# Nanobody mutations at an interface with arabinose 5-phosphate isomerase KdsD

The target is arabinose 5-phosphate isomerase KdsD from Gammaproteobacteria.

Target sequence (possibly a single domain): MLLRVSDLMHQGDRLPRVASGSPLRDALLEITRQGLGFTCVVDPDDRLVGVYTDGDLRRTLDQHADLSGLKVDDVMTAPGKRISPDTLAAEAVRIMEDNRITALAVVDDEGHPVGALHMHDLLASGVI

Starting nanobody (numbered sequentially, as is the target): EVQLVESGGGLVQAGGSLRLSCVASGITSDMIFMAWYRQPPGNERDWVATIFGGMKFYADSVKGRFTVSRDNAKNTLYLQMNSLEPEDTATYYCWDLFKDIWGQGTLVTVSS

Computed backbone of the complex, before any changes:
């Protein structure tokens, strides 16, 4: 009954990520490929430095007439909301609701992304 | 070469409707990220609507009045414009983000 984020999260090849400094179009491709509505942005040491979400895309579209020259870092949410694999799934729901987001990066104690959690994963599990 | 060609613009009275088309020619992608922009006379180009995968986004000024859609079989992006206002007068452009190409535009004039 008490599920944790690690029980539900997408990991490995299913973890959306792009390198810091990438063109925005690469982040958009990763979002499309993984289908989770966001991507993690990581530094050369594979530490999370931000996220780029569909909410960020909406804001980018409102603020920029031409997206073609943007880097993901120019428009991402930094440092971005993140959670631990040990976080209870119910707490993840609260965080998503409080911050009006539908997906979260999951990071280890060293700040490396180890998973991604979407609201749909919580619905599918019966937590909500 | 991939080219985008807009059509369907014209003169319409306020409250009216138009449907714009943007046809992609040449070797096409799946039109994954396609957008409509508009440039009012004497002003900068403004974002109108985007279709990205299964998601649709609209500028606040057009939400509820305009609908973006795509017909992959016809390689065509559409913008259905309802309840048109004089402030919608502009040249409308389509844009494919991944190919970074723009159409030449189609003029919409909304008379009062």
């Amino acid at each position: 009954m008490l599920l944790r984020v690690s029980d539900l999260m997408h990991q490995g090849d299913r973890l959306p990520r792009v390198a810091s400094g990438s063109p925005l179009r690469d982040a958009l491709l990763e979002i499309t490929r993984q289908g989770l509505g966001f991507t993690c942005v990581v530094d050369p040491d594979d530490r999370l430095v931000g996220v780029y979400t569909d909410g960020d895309l909406r804001r980018t579209l409102d603020q920029h007439a031409d997206l073609s020259g943007l880097k993901v870092d120019d428009v991402m949410t930094a440092p971005g909301k993140r959670i631990s694999p040990d976080t209870l799934a119910a707490e993840a729901v609260r965080i998503m609701e409080d911050n009006r987001i539908t997906a979260l990066a999951v990071v280890d104690d060293e700040g490396h992304p180890v998973g991604a959690l979407h609201m749909h994963d919580l619905l599918a599990s019966g937590v909500i | 070469e991939v080219q985008l060609v807009e059509s369907g613009g014209g003169l319409v009275q306020a409250g009216g409707s138009l449907r714009l088309s943007c046809v992609a020619s040449g070797i096409t992608s799946d039109m994954i990220f396609m957008a409509w922009y508009r440039q009012p006379p004497g002003n900068e180009r403004d974002w109108v609507a985007t279709i990205f995968g299964g998601m649709k986004f609209y500028a606040d000024s057009v939400k509820g009045r305009f609908t973006v859609s795509r017909d992959n079989a016809k390689n065509t992006l559409y913008l259905q414009m309802n309840s048109l206002e004089p402030e919608d007068t502009a040249t409308y452009y389509c844009w494919d983000l991944f190919k970074d190409i723009w159409g030449q535009g189609t003029l919409v004039t909304v008379s009062s």

All structures and binding changes here are computational predictions, and none has been checked by experiment.

## CDR3 position 98 and sites in CDR1 and CDR2

In round 1, Ile32→Glu + Phe98→Pro is predicted to weaken binding greatly. In the starting binder, Ile32 of CDR1 rests against target Thr32, and Phe98 of CDR3 covers target Arg25, Leu28 and Leu29. The mutant has no reliable pose. A charge at a packing site or a proline constraining the loop could be responsible.

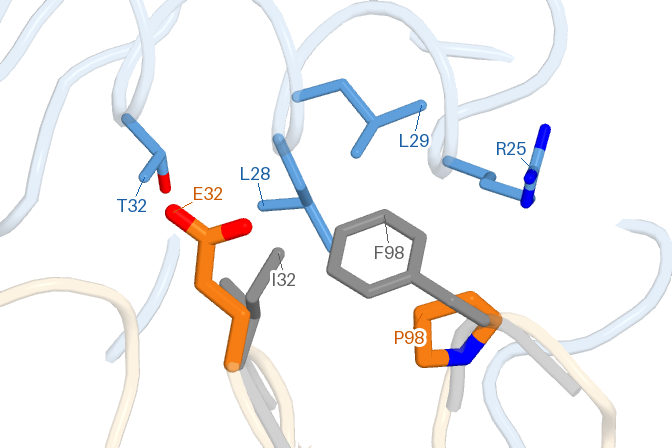
Ile32→Glu + Phe98→Pro near target Arg25, Leu28, Leu29 and Thr32, with old side chains gray, new ones orange and target residues blue. These views use one predicted model apiece and draw its polar contacts as dashes; the discussion ignores those that don't recur across predictions.

Round 2, Tyr58→Gly + Phe98→Leu, reduces predicted binding. Binder Tyr58, in CDR2, has no persistent target contact to lose, yet the mutant cannot be placed with confidence. Glycine may loosen the backbone, or leucine may fit poorly where the ring sat.

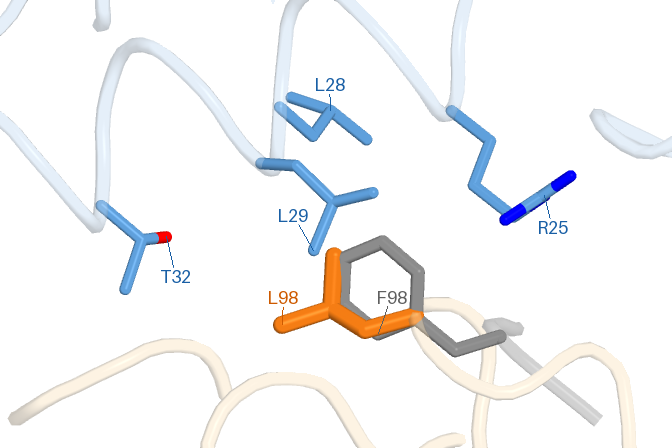
Phe98→Leu beside target Arg25, Leu28, Leu29 and Thr32.

Phe33→Met + Phe98→Leu, in round 3, is predicted to destabilize the complex severely. Binder Phe33, in CDR1, normally lies on target Leu28 and Leu57, so both mutations remove rings from around Leu28. The pose is again uncertain, and the starting design remains the current lead.

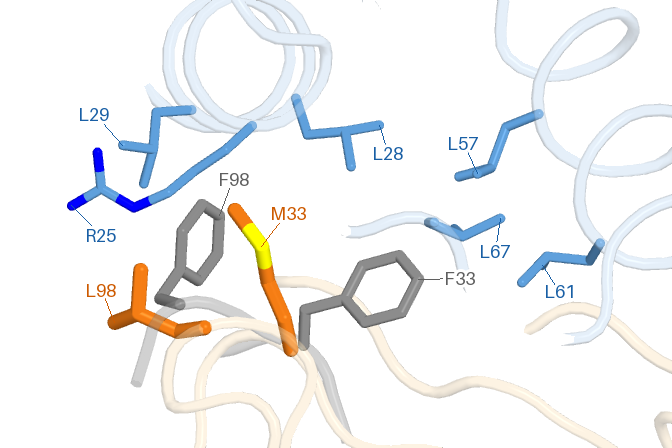
Phe33→Met + Phe98→Leu with target Arg25, Leu28, Leu29, Leu57, Leu61 and Leu67.

With Tyr58→Ala + Phe98→Ile in round 4, predicted binding is improved. The backbone of binder Ala58 forms a hydrogen bond to target Arg58, and binder Trp95 gains contact with target Ser68. Binder Ile98 touches only Leu29 of the target residues the ring covered, so broad coverage there appears dispensable. Neither mutation can be credited alone, and both enter the current lead.

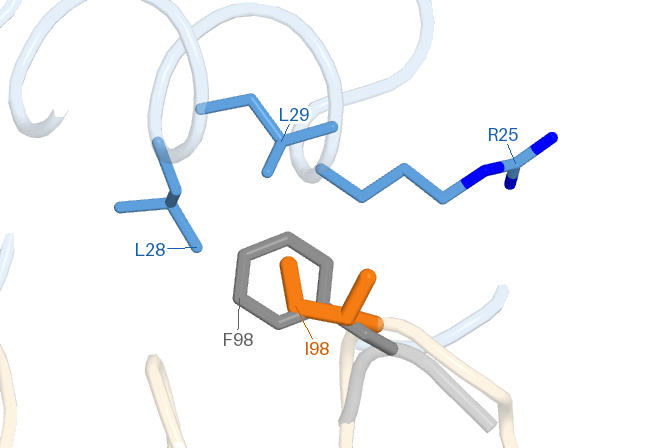
Phe98→Ile next to target Arg25, Leu28 and Leu29.

## The hydrophobic face of the target helices

Round 5 introduces Phe57→Tyr, and predicted binding is essentially unchanged. Either ring at this CDR2 position lies across target Leu57, Arg58 and Leu61, and the hydroxyl finds no new partner. Binder Lys63 is no longer close to the like-charged target Arg58, with no evident net benefit. The current lead keeps phenylalanine.

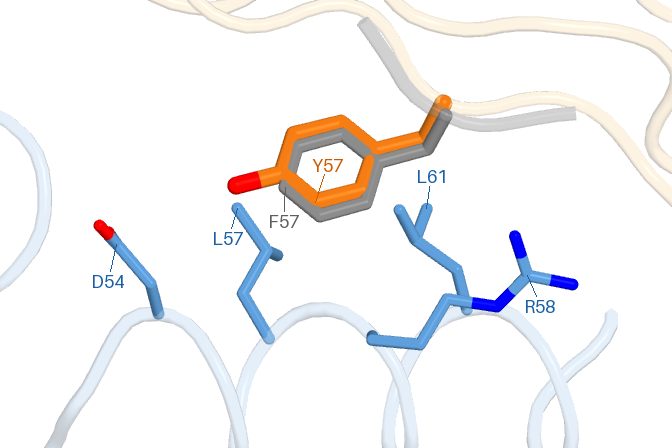
Phe57→Tyr against target Asp54, Leu57, Arg58 and Leu61.

The round 6 variant, Phe33→Tyr + Thr50→Asp, is predicted to bind far more weakly. In the current lead, binder Phe33 meets target Leu28, Leu57 and Leu67, while Thr50 of CDR2 meets target Leu61. No dependable pose emerges. Burying a hydroxyl or a carboxylate among leucines would cost hydration without supplying a polar partner, which may explain the loss.

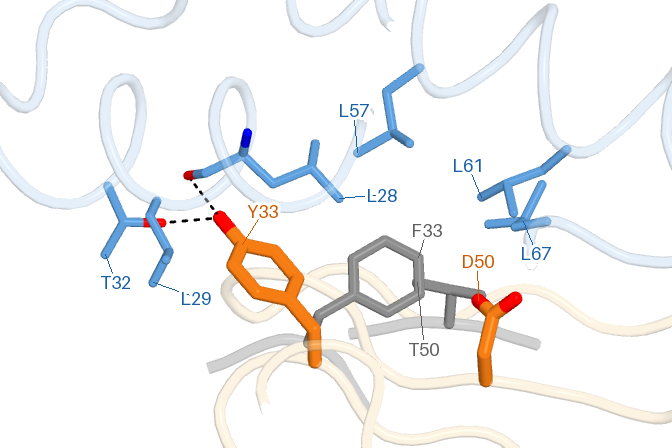
Phe33→Tyr + Thr50→Asp with target Leu28, Leu29, Thr32, Leu57, Leu61 and Leu67.

In round 7, Phe52→Trp + Leu97→Phe is predicted to weaken binding. Tryptophan keeps the contacts of CDR2 Phe52 with target Leu28, Ile31 and Leu57, reaches Asp54 and hydrogen-bonds to Thr32. In CDR3, Phe97 meets target Arg25, Leu28 and Leu67 as leucine did. Binder Trp95 loses target Ser68, but the contacts otherwise do little to explain the decline.

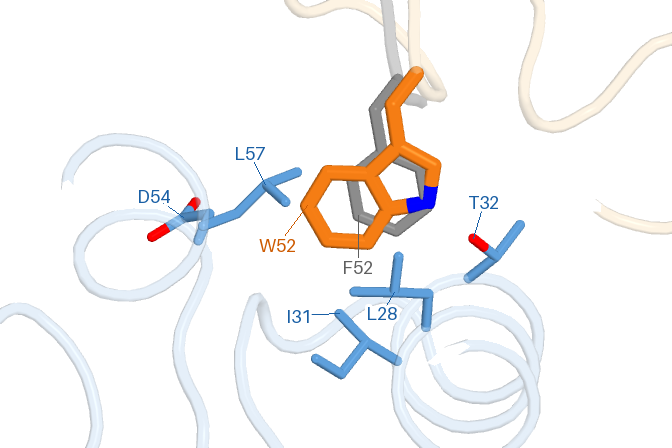
Phe52→Trp among target Leu28, Ile31, Thr32, Asp54 and Leu57.

Round 8 tests Phe52→Lys alone, and predicted binding is sharply reduced. The binder no longer settles into a credible pose. Although target Asp54 is nearby, a flexible, charged side chain is probably a poor substitute for a ring lying on target Leu28, Ile31 and Leu57.

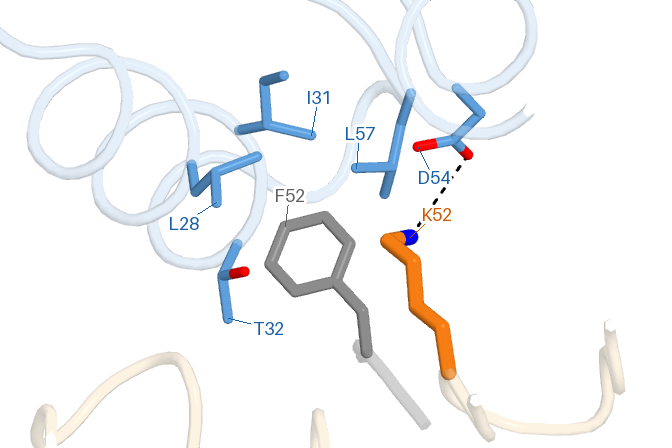
Phe52→Lys with target Leu28, Ile31, Thr32, Asp54 and Leu57.

Ile32→His + Phe52→Trp, in round 9, is predicted to destabilize the complex greatly. The pose is too uncertain to show what replaces the packing of binder Ile32 on target Thr32. Trp52 allowed a defined pose in round 7, which casts suspicion on the more polar histidine, although the accompanying mutations differ.

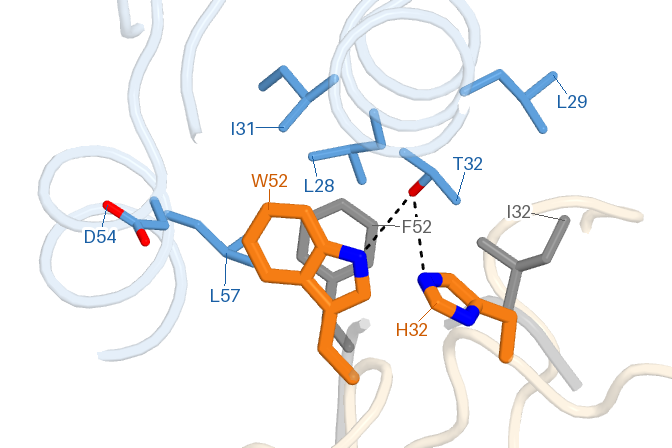
Ile32→His + Phe52→Trp near target Leu28, Leu29, Ile31, Thr32, Asp54 and Leu57.

For Phe52→Leu + Leu97→Phe in round 10, predicted binding is much reduced. Binder Leu52 retains target Leu28 and Leu57 but misses Ile31, while binder Phe97 adds target Leu24 to that position's contacts. Binder Phe33 trades target Leu57 for Leu29 and Thr32. Extra bulk in CDR3 does not appear to compensate for this disturbed packing.

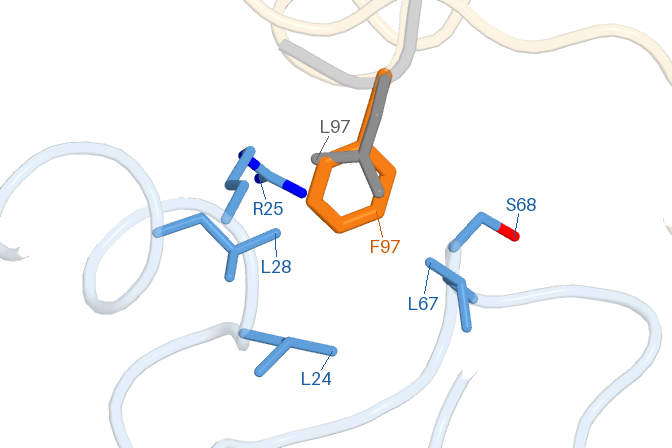
Leu97→Phe beside target Leu24, Arg25, Leu28, Leu67 and Ser68.

Round 11, Phe33→Val + Phe52→Ile, is predicted to weaken binding greatly. Binder Val33 keeps only target Leu57, and binder Ile52 only target Leu28. The pose shifts, separating binder Phe57 from target Arg58 and Leu61, and binder Trp95 from target Ser68. Together, the smaller branched side chains seem unable to seat the binder as the rings do. The round 4 design is still the current lead.

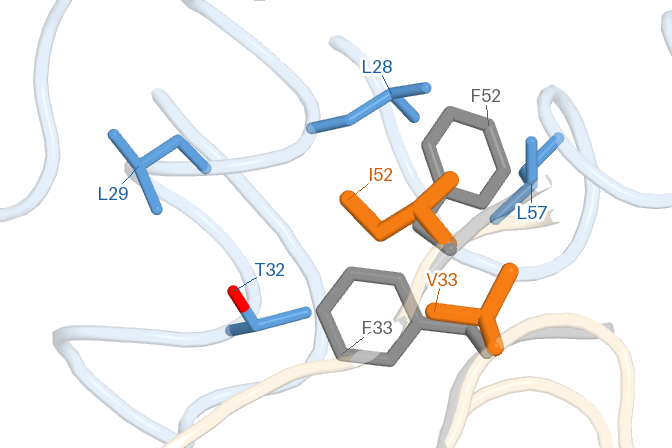
Phe33→Val + Phe52→Ile, with the old binder overlaid on the new pose, near target Leu28, Leu29, Thr32 and Leu57.

## Around target Asp54 and Leu61

In round 12, Met55→Lys is predicted to strengthen binding. Methionine at this CDR2 position simply leans on target Asp54, whereas lysine keeps that contact and adds a salt bridge. Binder Ile98 also gains target Arg25. The charge pair is the likeliest cause, since this lysine replaces a residue that already faced an acid. Lys55 joins the current lead.

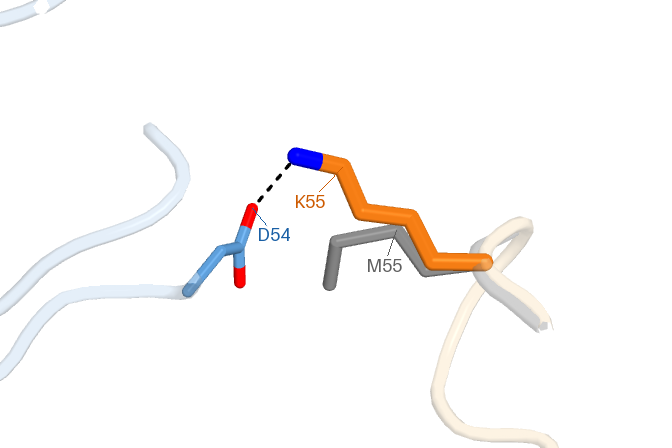
Met55→Lys opposite target Asp54.

Asp30→Glu + Thr50→Val, in round 13, is predicted to stabilize the complex. Neither acid at CDR1 position 30 holds a lasting target contact. Binder Val50 sits on target Leu61 as threonine did, with a methyl in place of the hydroxyl, and framework Trp47 gains a hydrogen bond to the Leu61 backbone. A better nonpolar match is plausible, though valine is not tested alone. Both mutations are carried forward.

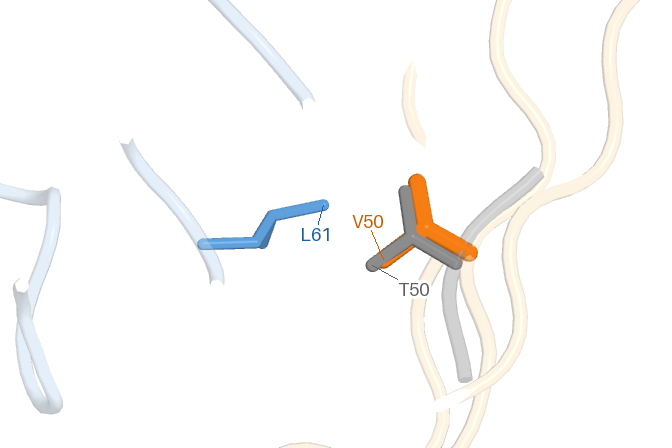
Thr50→Val against target Leu61.

## CDR2 and CDR3 contacts with the helices and adjoining loop

The round 14 variant, Phe52→Ser + Ile98→Val, is predicted to bind more weakly. Binder Ser52 only grazes target Thr32 and Leu57, and binder Val98 keeps target Leu29 but loses Arg25. Both remove nonpolar surface, although the contacts do not explain why this pair costs less than those with leucine or isoleucine at position 52.

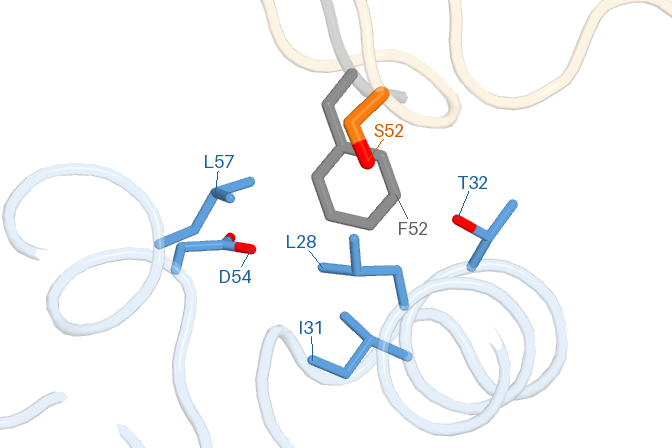
Phe52→Ser among target Leu28, Ile31, Thr32, Asp54 and Leu57.

Round 15, Ile98→Thr + Asp100→Glu, reduces predicted binding. Binder Thr98 stays on target Leu29 and replaces packing against Arg25 with a backbone hydrogen bond. The acid at CDR3 position 100 moves from brushing target Ser68 to brushing Arg25, without a salt bridge. Binder Phe57 loses target Arg58 and Leu61, and binder Leu97 loses target Leu67, which probably outweighs the new bond.

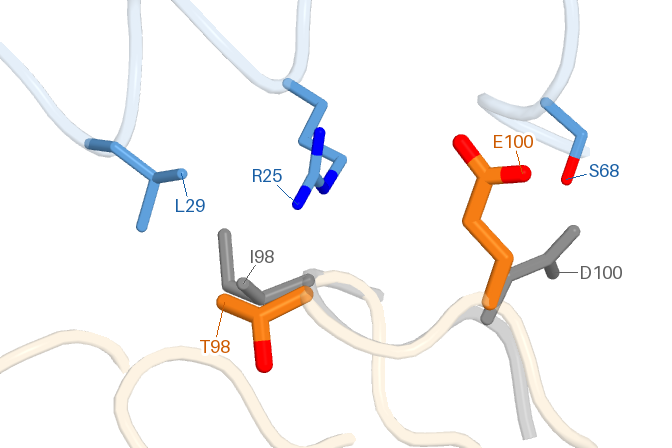
Ile98→Thr + Asp100→Glu near target Arg25, Leu29 and Ser68.

In round 16, Phe52→Leu + Leu97→Arg is predicted to destabilize the complex severely. Binder Leu52 holds only target Leu28. Binder Arg97 stays on target Leu67 and hydrogen-bonds to its backbone, but leaves Arg25, which shares its charge, and Leu28. Binder Phe57 exchanges target Arg58 and Leu61 for Asp54, and binder Trp47 hydrogen-bonds to target Asp62. Polar gains again seem unable to offset lost packing.

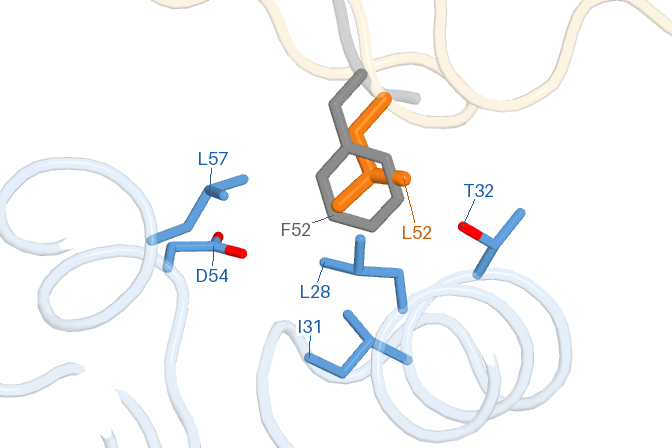
Phe52→Leu with target Leu28, Ile31, Thr32, Asp54 and Leu57.

With Phe52→Leu + Lys55→Ile in round 17, predicted binding is greatly reduced. Binder Leu52 lacks the ring's contacts with target Ile31 and Leu57. Binder Ile55 still touches target Asp54 but cannot form the salt bridge. Both losses probably contribute.

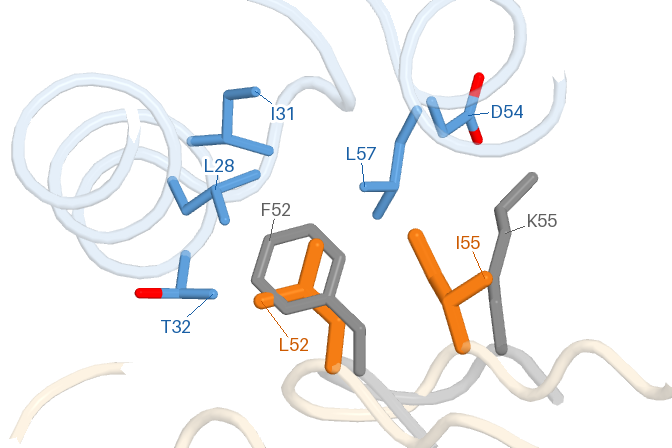
Phe52→Leu + Lys55→Ile near target Leu28, Ile31, Thr32, Asp54 and Leu57.

## The assembled interface

The best design overall comes from round 13 and carries Asp30→Glu + Thr50→Val + Met55→Lys + Tyr58→Ala + Phe98→Ile. It has a confidently modelled interface and is predicted to bind far more tightly than the starting nanobody.

Final sequence: EVQLVESGGGLVQAGGSLRLSCVASGITSEMIFMAWYRQPPGNERDWVAVIFGGKKFAADSVKGRFTVSRDNAKNTLYLQMNSLEPEDTATYYCWDLIKDIWGQGTLVTVSS

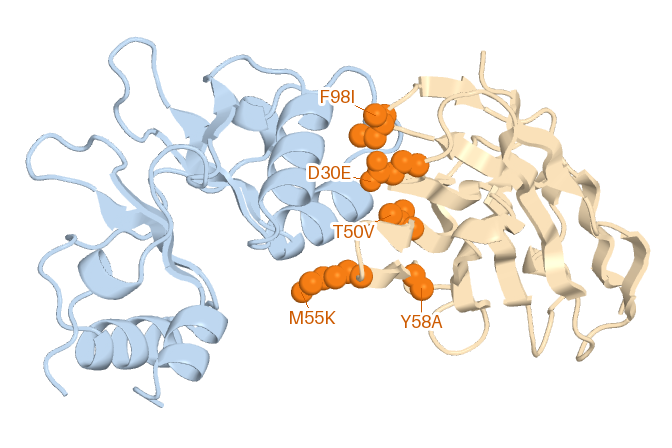
The whole final complex, with the target pale blue, the binder pale orange and side chains that differ from the start as orange spheres.

Against the target's helical patch of Leu28, Ile31 and Leu57, the predictions favor phenylalanine at binder positions 33 and 52. They also favor Ile32 on target Thr32, Leu97 on target Arg25, Leu28 and Leu67, and Ile98 on target Arg25 and Leu29. Target Leu61 is well served by binder Trp47, a small nonpolar residue such as valine at 50, and phenylalanine or tyrosine at 57.

Polar groups are favored where they complement this packing. Binder Lys55 pairs with target Asp54, while target Arg58 takes a salt bridge from framework Asp60 and a hydrogen bond from the Ala58 backbone.

The predictions argue against placing charges on the hydrophobic patch, shrinking or enlarging its aromatic partners, and trading packing for hydrogen bonds. Every design that replaces binder Phe52 fares worse, though only lysine is tested there alone, and most other preferences also rest on paired mutations.